Student: The target is ubiquitinyl hydrolase 1 from Triticum, possibly a single domain of it: MFIIFLQINLQQGIHNTNEINKKFEHKNRLDKKDLVMLPVLDCDNVNNREGGRHYWVFNINLRDGRFEVLDSNRKLEDVDLMDTASTIVGAVCQLWRKHYPKQSIEHFQIIDIDVPKQISK

The starting nanobody is: DVQLVESGGGLVQAGGSLRLSCAASGFTFSSFSMYWGRQAPGKGREWVSGIFPGPDTKAYASSVKGRFTISRDNAKNTLYLQMNNLKPEDTALYYCARPSEAFSPRRYWGQGTQVTVSS

Structure prediction before any mutation:
Amino acid sequence: MFIIFLQINLQQGIHNTNEINKKFEHKNRLDKKDLVMLPVLDCDNVNNREGGRHYWVFNINLRDGRFEVLDSNRKLEDVDLMDTASTIVGAVCQLWRKHYPKQSIEHFQIIDIDVPKQISK
Amino acid sequence: DVQLVESGGGLVQAGGSLRLSCAASGFTFSSFSMYWGRQAPGKGREWVSGIFPGPDTKAYASSVKGRFTISRDNAKNTLYLQMNNLKPEDTALYYCARPSEAFSPRRYWGQGTQVTVSS
């Protein structure tokens, strides 16, 4: 498993693009991992200091050949979630073509994964 | 200036089919993910289906999977939605959208095309 933190705002895009590009470099061999997990911080408009923040997870599941969206509150029918997910897929596919040109992920489907709340014991 | 223009909506009986088109201009169409959304009367917007760079990467909302097919023609700068086995619950204003990208975070959508499915 390889973890790439992603910070995104729908009005300004991905905030940490330089860090993400470095994480995709061939030396990290993402093409050899079973799972690349992208914890995503959705930030509101940067001009609103009381803006909400929401954490969710986007996976590149190389073992099963799919993209996965894991959000405890939203499903694929949520337009804001899927607009953000579409932005991430576009960036991920562009970076993958750049660093792993012989191992395509462009045939991967996107699914949402149920993330049930669990009562701590 | 980004423009998205939907067409192909109309009135159709349940079980029928329609093909929606979205003509895109003002950007390099082949480089962007695209999606269809819909808004039923009295409801919020719903994401329906998306297609990504490299046209084999597609996704569908559970309510339309197996009935709708998204596709694109990069030579014509056109996004399509083939809708089969239509149901009254598919009645909505359908719009295409270009999502934000990493360095140009502006989301765009068209005015939409009405699809009405009679029982």
């Amino acid at each position: 498993m390889f973890i790439i933190f992603l910070q995104i705002n729908l009005q300004q895009g991905i905030h940490n693009t330089n860090e993400i590009n470095k994480k995709f470099e061939h030396k990290n061999r993402l093409d050899k991992k079973d799972l690349v997990m992208l914890p995503v911080l959705d930030c509101d408009n940067v001009n609103n200091r009381e803006g909400g923040r929401h954490y969710w997870v986007f996976n590149i599941n190389l073992r099963d050949g799919r993209f996965e969206v894991l959000d405890s509150n939203r499903k694929l029918e949520d337009v804001d979630l899927m607009d953000t997910a579409s932005t991430i897929v576009g960036a991920v596919c562009q970076l993958w073509r750049k660093h792993y040109p012989k191992q395509s992920i462009e045939h991967f489907q996107i699914i949402d994964i149920d993330v049930p709340k669990q009562i701590s014991k | 200036d980004v423009q998205l223009v939907e067409s192909g909506g109309g009135l159709v009986q349940a079980g029928g089919s329609l093909r929606l088109s979205c003509a895109a201009s003002g950007f390099t169409f082949s480089s962007f993910s695209m999606y269809w959304g819909r808004q039923a009367p009295g409801k919020g917007r719903e994401w329906v289906s998306g297609i990504f760079p490299g046209p084999d990467t597609k996704a569908y909302a559970s309510s339309v999977k197996g009935r709708f097919t998204i596709s694109r023609d990069n030579a014509k700068n056109t996004l399509y939605l083939q809708m089969n086995n239509l149901k009254p619950e598919d009645t909505a204003l359908y719009y295409c959208a270009r999502p934000s990208e990493a360095f140009s975070p502006r989301r765009y959508w068209g005015q939409g095309t009405q699809v009405t499915v009679s029982s």

How does it sit on the target?

Tutor: All structures and binding outcomes here are computer predictions, not measurements. Numbering is sequential along each chain, with no antibody scheme.

The nanobody covers a target helix and its neighboring loops and strands. Its framework W47 rests on target L76, E77, V79 and M82. In CDR1, Y35 hydrogen-bonds to target D83. In CDR2, F52 lies against target S86, V89 and I110, while T57 bonds to the backbone of target E106 and H107. In CDR3, P99 sits on target D83 and S86, and R107 forms salt bridges with target D80 and D83. This design is our first reference.

Student: What does S33→N + D56→G + E101→V do?

Tutor: It is expected to hurt. Binder S33 and E101 only graze the target, but D56 leans on target H107 and bonds through its backbone to Q109. Glycine may loosen that loop, although the variant has no reliable pose to check this against.

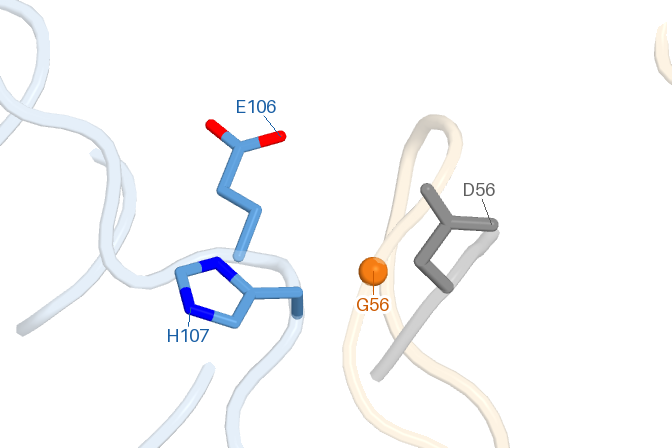
D56→G near target E106 and H107, with the variant laid onto the reference pose, the old side chain in gray, the new residue in orange and the target's residues in blue. Throughout, dashed lines are the polar contacts of just the one model drawn; the text goes by what most predictions agree on, which may be fewer bonds.

Student: And Y35→N + F52→L + S100→N?

Tutor: The modelled interaction gets much weaker. Two aromatic rings go: binder Y35 against target V79 and D83, and binder F52 against target S86, V89 and I110. Smaller side chains plausibly cover the helix less well, but the new contacts are uncertain, and replacing S100 could also matter.

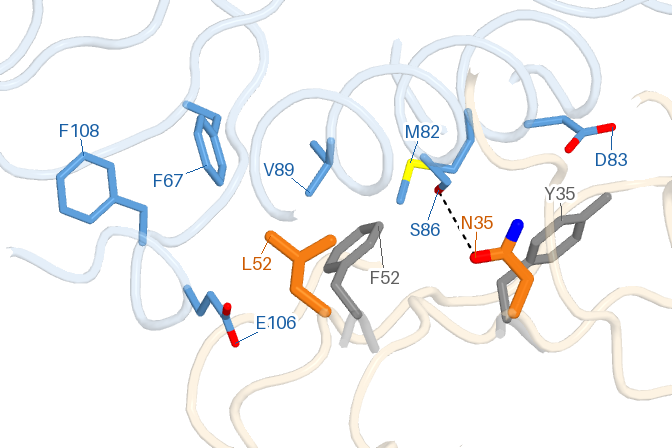
F52→L and Y35→N, with target residues including M82, D83, S86 and V89.

Student: How about G54→I + F103→Y?

Tutor: The calculation disfavors it. In the reference, binder G54 just brushes target E106, and binder F103 rests on target T17. A branched isoleucine might strain the CDR2 loop where glycine is flexible, but without a dependable pose that remains a guess.

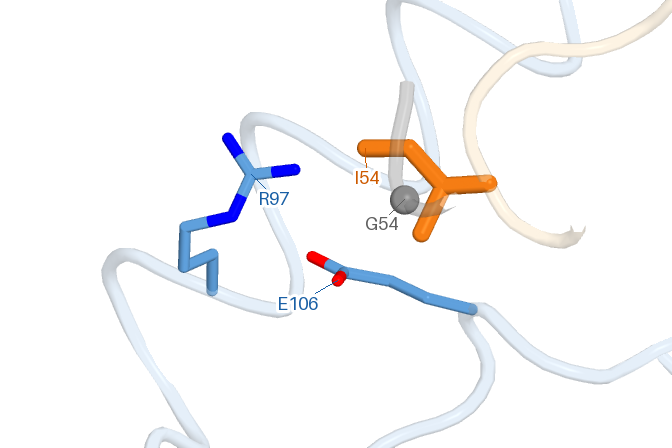
G54→I beside target R97 and E106.

Student: What happens with K58→Y + A59→Y?

Tutor: The predicted effect is negative. Binder K58 has little contact, while the methyl group of A59 fits against target I110. There may be too little room for a tyrosine ring, though neither new side chain can be placed with confidence.

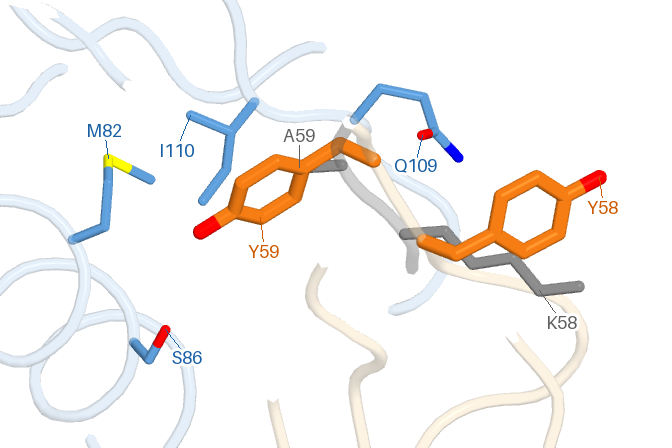
K58→Y and A59→Y near target M82, S86, Q109 and I110.

Student: And A102→S + R107→H?

Tutor: Predicted binding is about unchanged. Binder position 102 gives up its backbone bond and packing with target I14, and the new histidine loses the salt bridges to target D80 and D83. Binder D56 loses its contacts too. The contacts do not explain why this costs so little, and the reference stays.

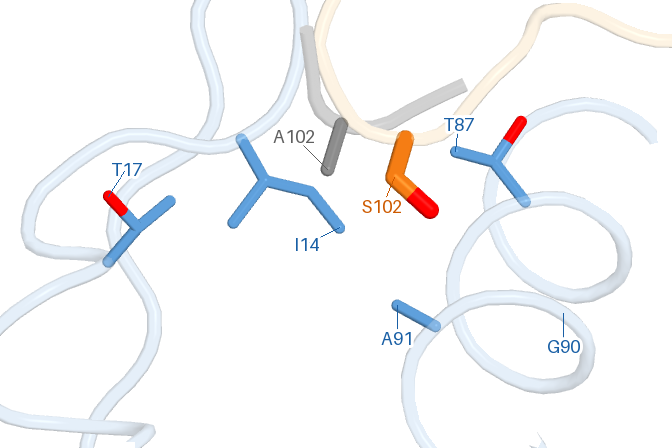
A102→S among target I14, T17, T87, G90 and A91.

Student: What about T57→R + R107→L?

Tutor: This is expected to hurt badly. A long, charged arginine replaces the small threonine bonded to target E106 and H107, and leucine cannot pair with the target's aspartates. Either could contribute, and no trustworthy pose emerges.

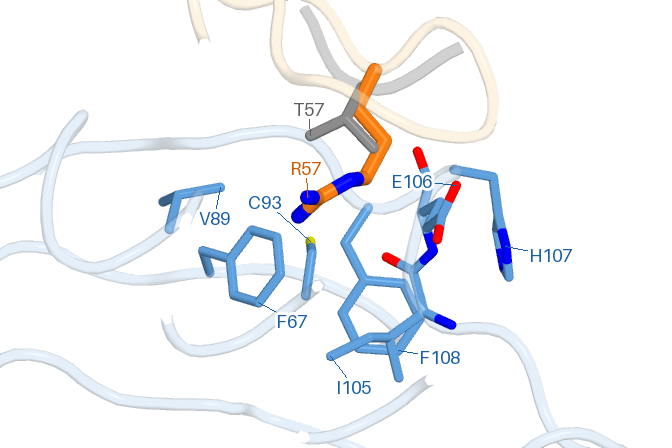
T57→R laid onto the reference pose, near target F67, V89, C93 and E106.

Student: How does F52→L + R107→K fare?

Tutor: It is strongly disfavored by the calculation. Both mutations look conservative, yet leucine lacks the flat ring that meets target V89 and I110, and lysine keeps the charge without arginine's forked bonding group. Shape may therefore matter, though the new arrangement is unresolved.

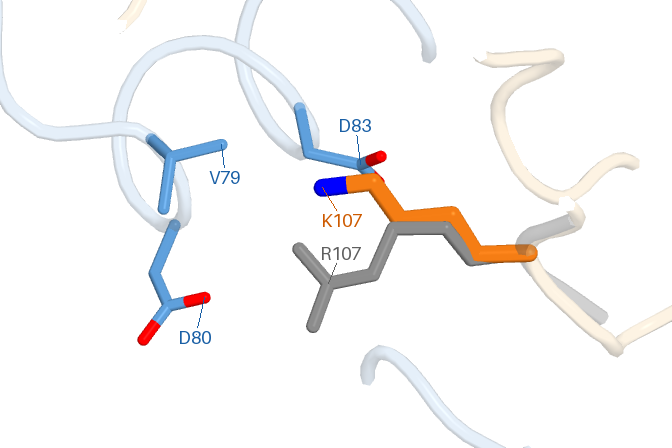
R107→K laid onto the reference pose, beside target V79, D80 and D83.

Student: And T57→I + P99→L?

Tutor: The predicted effect is strongly negative, with no settled pose. Isoleucine removes the threonine hydroxyl beside the target's E106 loop, and leucine replaces the proline seated on target D83 and S86. Proline may also hold CDR3 in shape, but this pair cannot separate the effects.

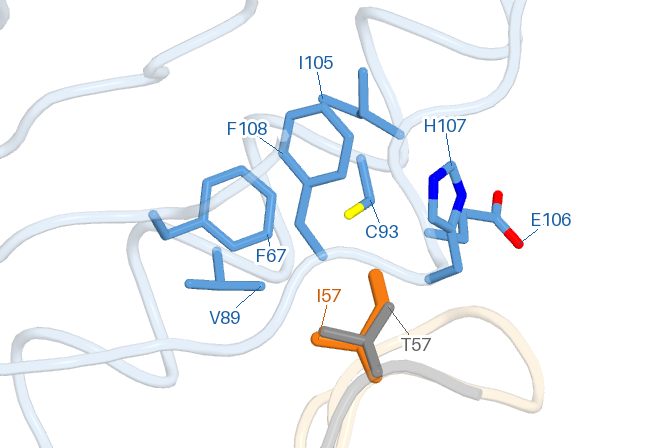
T57→I with target residues including F67, V89, C93 and I105.

Student: What does T57→Q + R107→N give?

Tutor: The modelled interaction gets weaker. Both amides can hydrogen-bond, but glutamine is longer than threonine, and asparagine lacks the charge and reach that arginine brings to target D80 and D83. Where they end up is unclear.

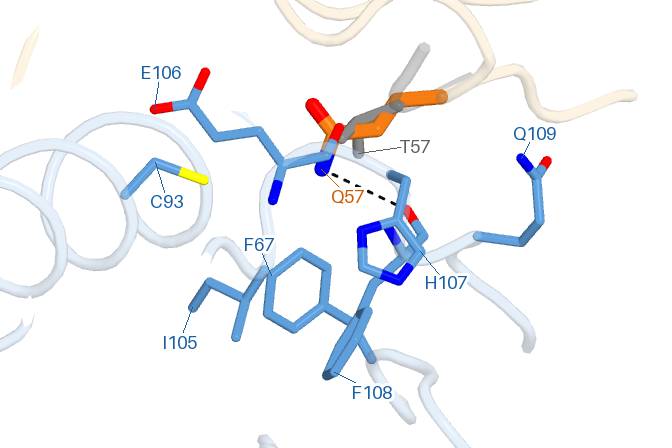
T57→Q near target F67, C93 and the stretch from I105 to Q109.

Student: And G54→Q + S100→R + E101→A?

Tutor: The calculation shows no real preference, so the reference stays. Binder Q54 now rests on target E106, and binder R100 trades hydrogen bonds with target L10 and T87 for salt bridges to D80 and D83. A101 remains marginal. Meanwhile, binder Y35 loses target D83, and binder A102 stops packing against target I14, so gains and losses may cancel.

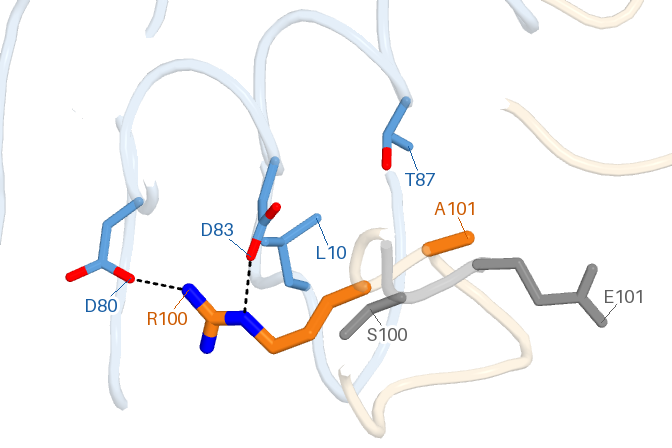
S100→R and E101→A near target L10, D80, D83 and T87, with the old binder laid onto the new pose.

Student: What about F52→L + T57→I?

Tutor: It is expected to hurt greatly, and the pose is uncertain. The ring against target V89 and I110 disappears along with the threonine hydroxyl. F52→L has now accompanied a large predicted loss with different partners, which suggests the ring matters without isolating it.

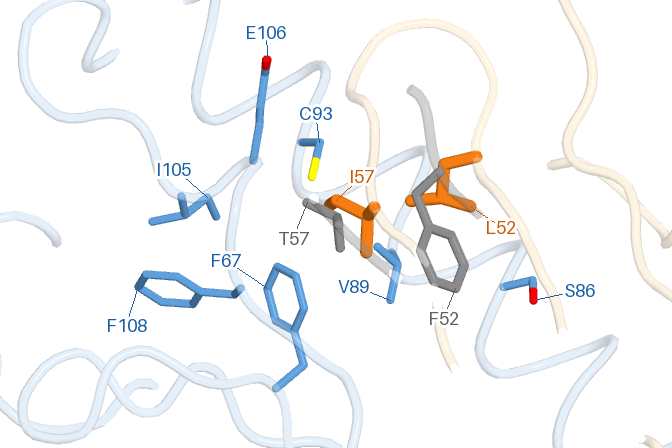
F52→L and T57→I with target residues including F67, S86, V89 and E106.

Student: How does T57→Y + A102→V do?

Tutor: The calculation disfavors it. Both original residues make backbone bonds, binder T57 to target E106 and binder A102 to target I14. These particular replacements might hinder such close approaches, but there is no firm pose to confirm it.

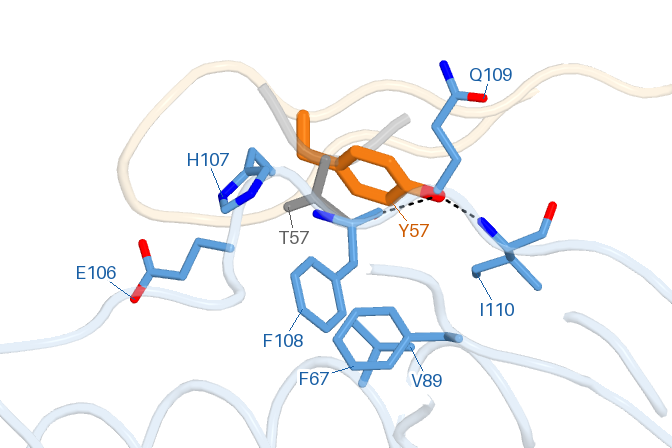
T57→Y near target F67, V89 and the stretch from E106 to I110.

Student: And T57→I + K58→T + F103→Y?

Tutor: The modelled interaction gets stronger, and this becomes the reference. Binder I57 exchanges threonine's hydrogen bonds for packing against target F67, V89, E106, H107 and I110, a partly hydrophobic patch that plausibly suits it. Binder T58 adds a hydrogen bond to target Q109, while binder Y103 only skims target T17. Both T57→I and F103→Y also appear in disfavored variants, so context seems to matter, and no single mutation earns the credit.

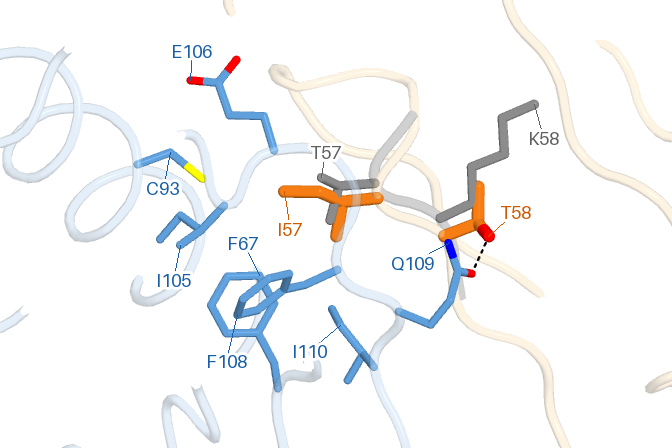
T57→I and K58→T with target residues including F67, E106, Q109 and I110.

Student: From that reference, what does G54→N + P99→T + S100→R do?

Tutor: The predicted effect is large and negative. Binder N54 bonds to target E106, but binder T99 loses proline's seat on the helix, and R100 bonds to target T84 where serine held D83 and T87. The pose shifts, separating binder W47 from target L76 and binder I57 from target F67. The new polar contacts apparently cannot make up for that packing.

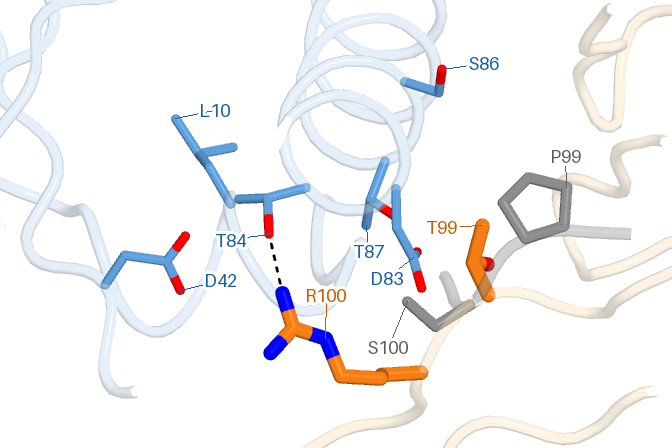
P99→T and S100→R with target residues including D83, T84, S86 and T87.

Student: What about F32→Y + E101→T?

Tutor: It is expected to help, and both mutations join the reference. Their own contacts do not explain why: binder position 32 has no stable contact before or after, and 101 still only grazes target T87. Elsewhere, binder A102 and R107 gain packing on target Q12 and V79, respectively, and binder E46 no longer sits near the like-charged target E77. Binder S62 and S100 each lose a hydrogen bond. Removing a negative charge near an acidic helix may contribute.

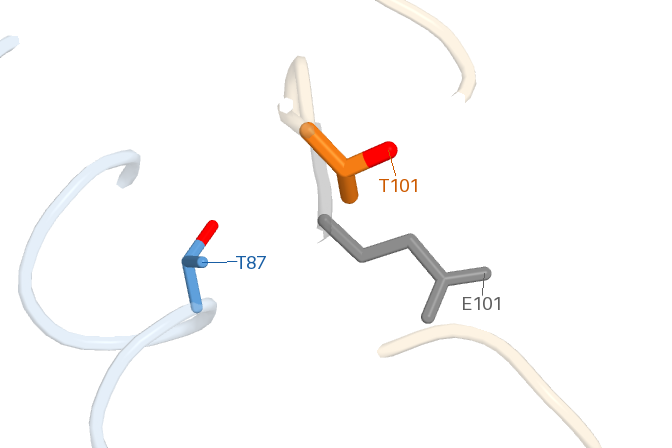
E101→T beside target T87.

Student: And D56→Y + T58→H + R107→T?

Tutor: The calculation strongly disfavors it. Binder Y56 still leans on target H107, but binder H58 loses the backbone bond that T58 makes with target I110 in this reference. Binder T107 hydrogen-bonds to target D83, yet gives up the salt bridges and the contact with target V79. Weakening the strand and helix contacts together probably accounts for the drop.

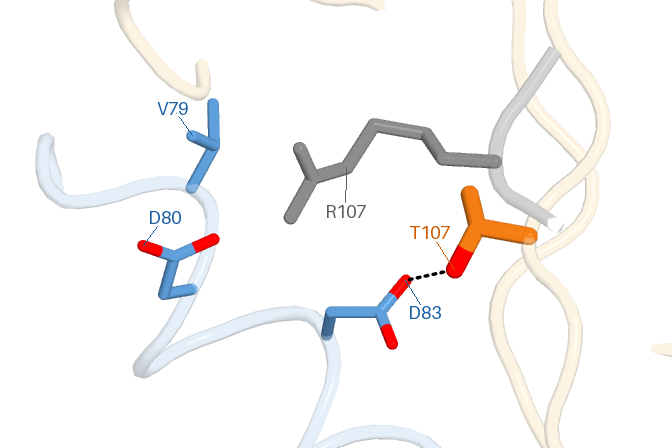
R107→T beside target V79, D80 and D83.

Student: How does D56→H + P99→Q fare?

Tutor: The modelled interaction becomes far weaker. Binder H56 keeps the contact with target H107 and adds a backbone bond to Q109. Binder Q99 swaps proline's packing for hydrogen bonds to target D83 and T87, and binder A59 comes off target I110. Again, extra hydrogen bonds seem a poor substitute for close fit.

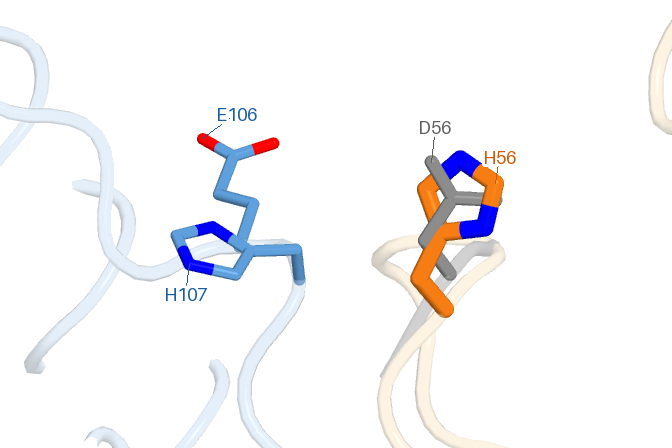
D56→H near target E106 and H107.

Student: Which design comes out best overall?

Tutor: The one carrying F32→Y + T57→I + K58→T + E101→T + F103→Y. Its predicted binding is far better than the start's, with moderate confidence in the interface. Its sequence is: DVQLVESGGGLVQAGGSLRLSCAASGFTFSSYSMYWGRQAPGKGREWVSGIFPGPDITAYASSVKGRFTISRDNAKNTLYLQMNNLKPEDTALYYCARPSTAYSPRRYWGQGTQVTVSS

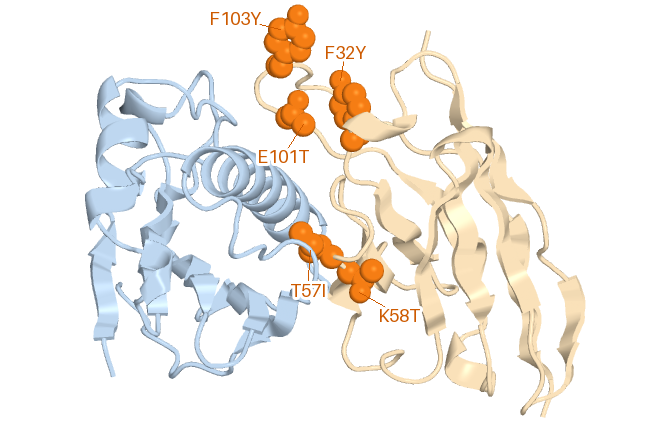
The whole final complex, with the target pale blue, the binder pale orange and the side chains that differ from the start as orange spheres.

Student: So what does this target want from a binder?

Tutor: The predictions favor hydrophobic packing beside an acidic patch met by polar and positive groups. Binder W47 covers target L76, V79 and M82. An aromatic F52 and an aliphatic I57 share target V89 and I110, with I57 also reaching target F67. Next to them, binder T58 pairs with the backbone of target I110, and a small A59 fits against it. On the helix, the favored arrangement keeps binder P99, with Y35 and S100 bonding to target D83 and binder R107 bridging to target D80 and D83, although histidine at 107 is tolerated in one variant.

The calculation disfavors every variant that shrinks binder F52, replaces P99 or D56, or puts arginine, glutamine or tyrosine at 57. Those mutations always come with others, so treat them as cautions, and be wary of gaining a hydrogen bond at the expense of existing packing.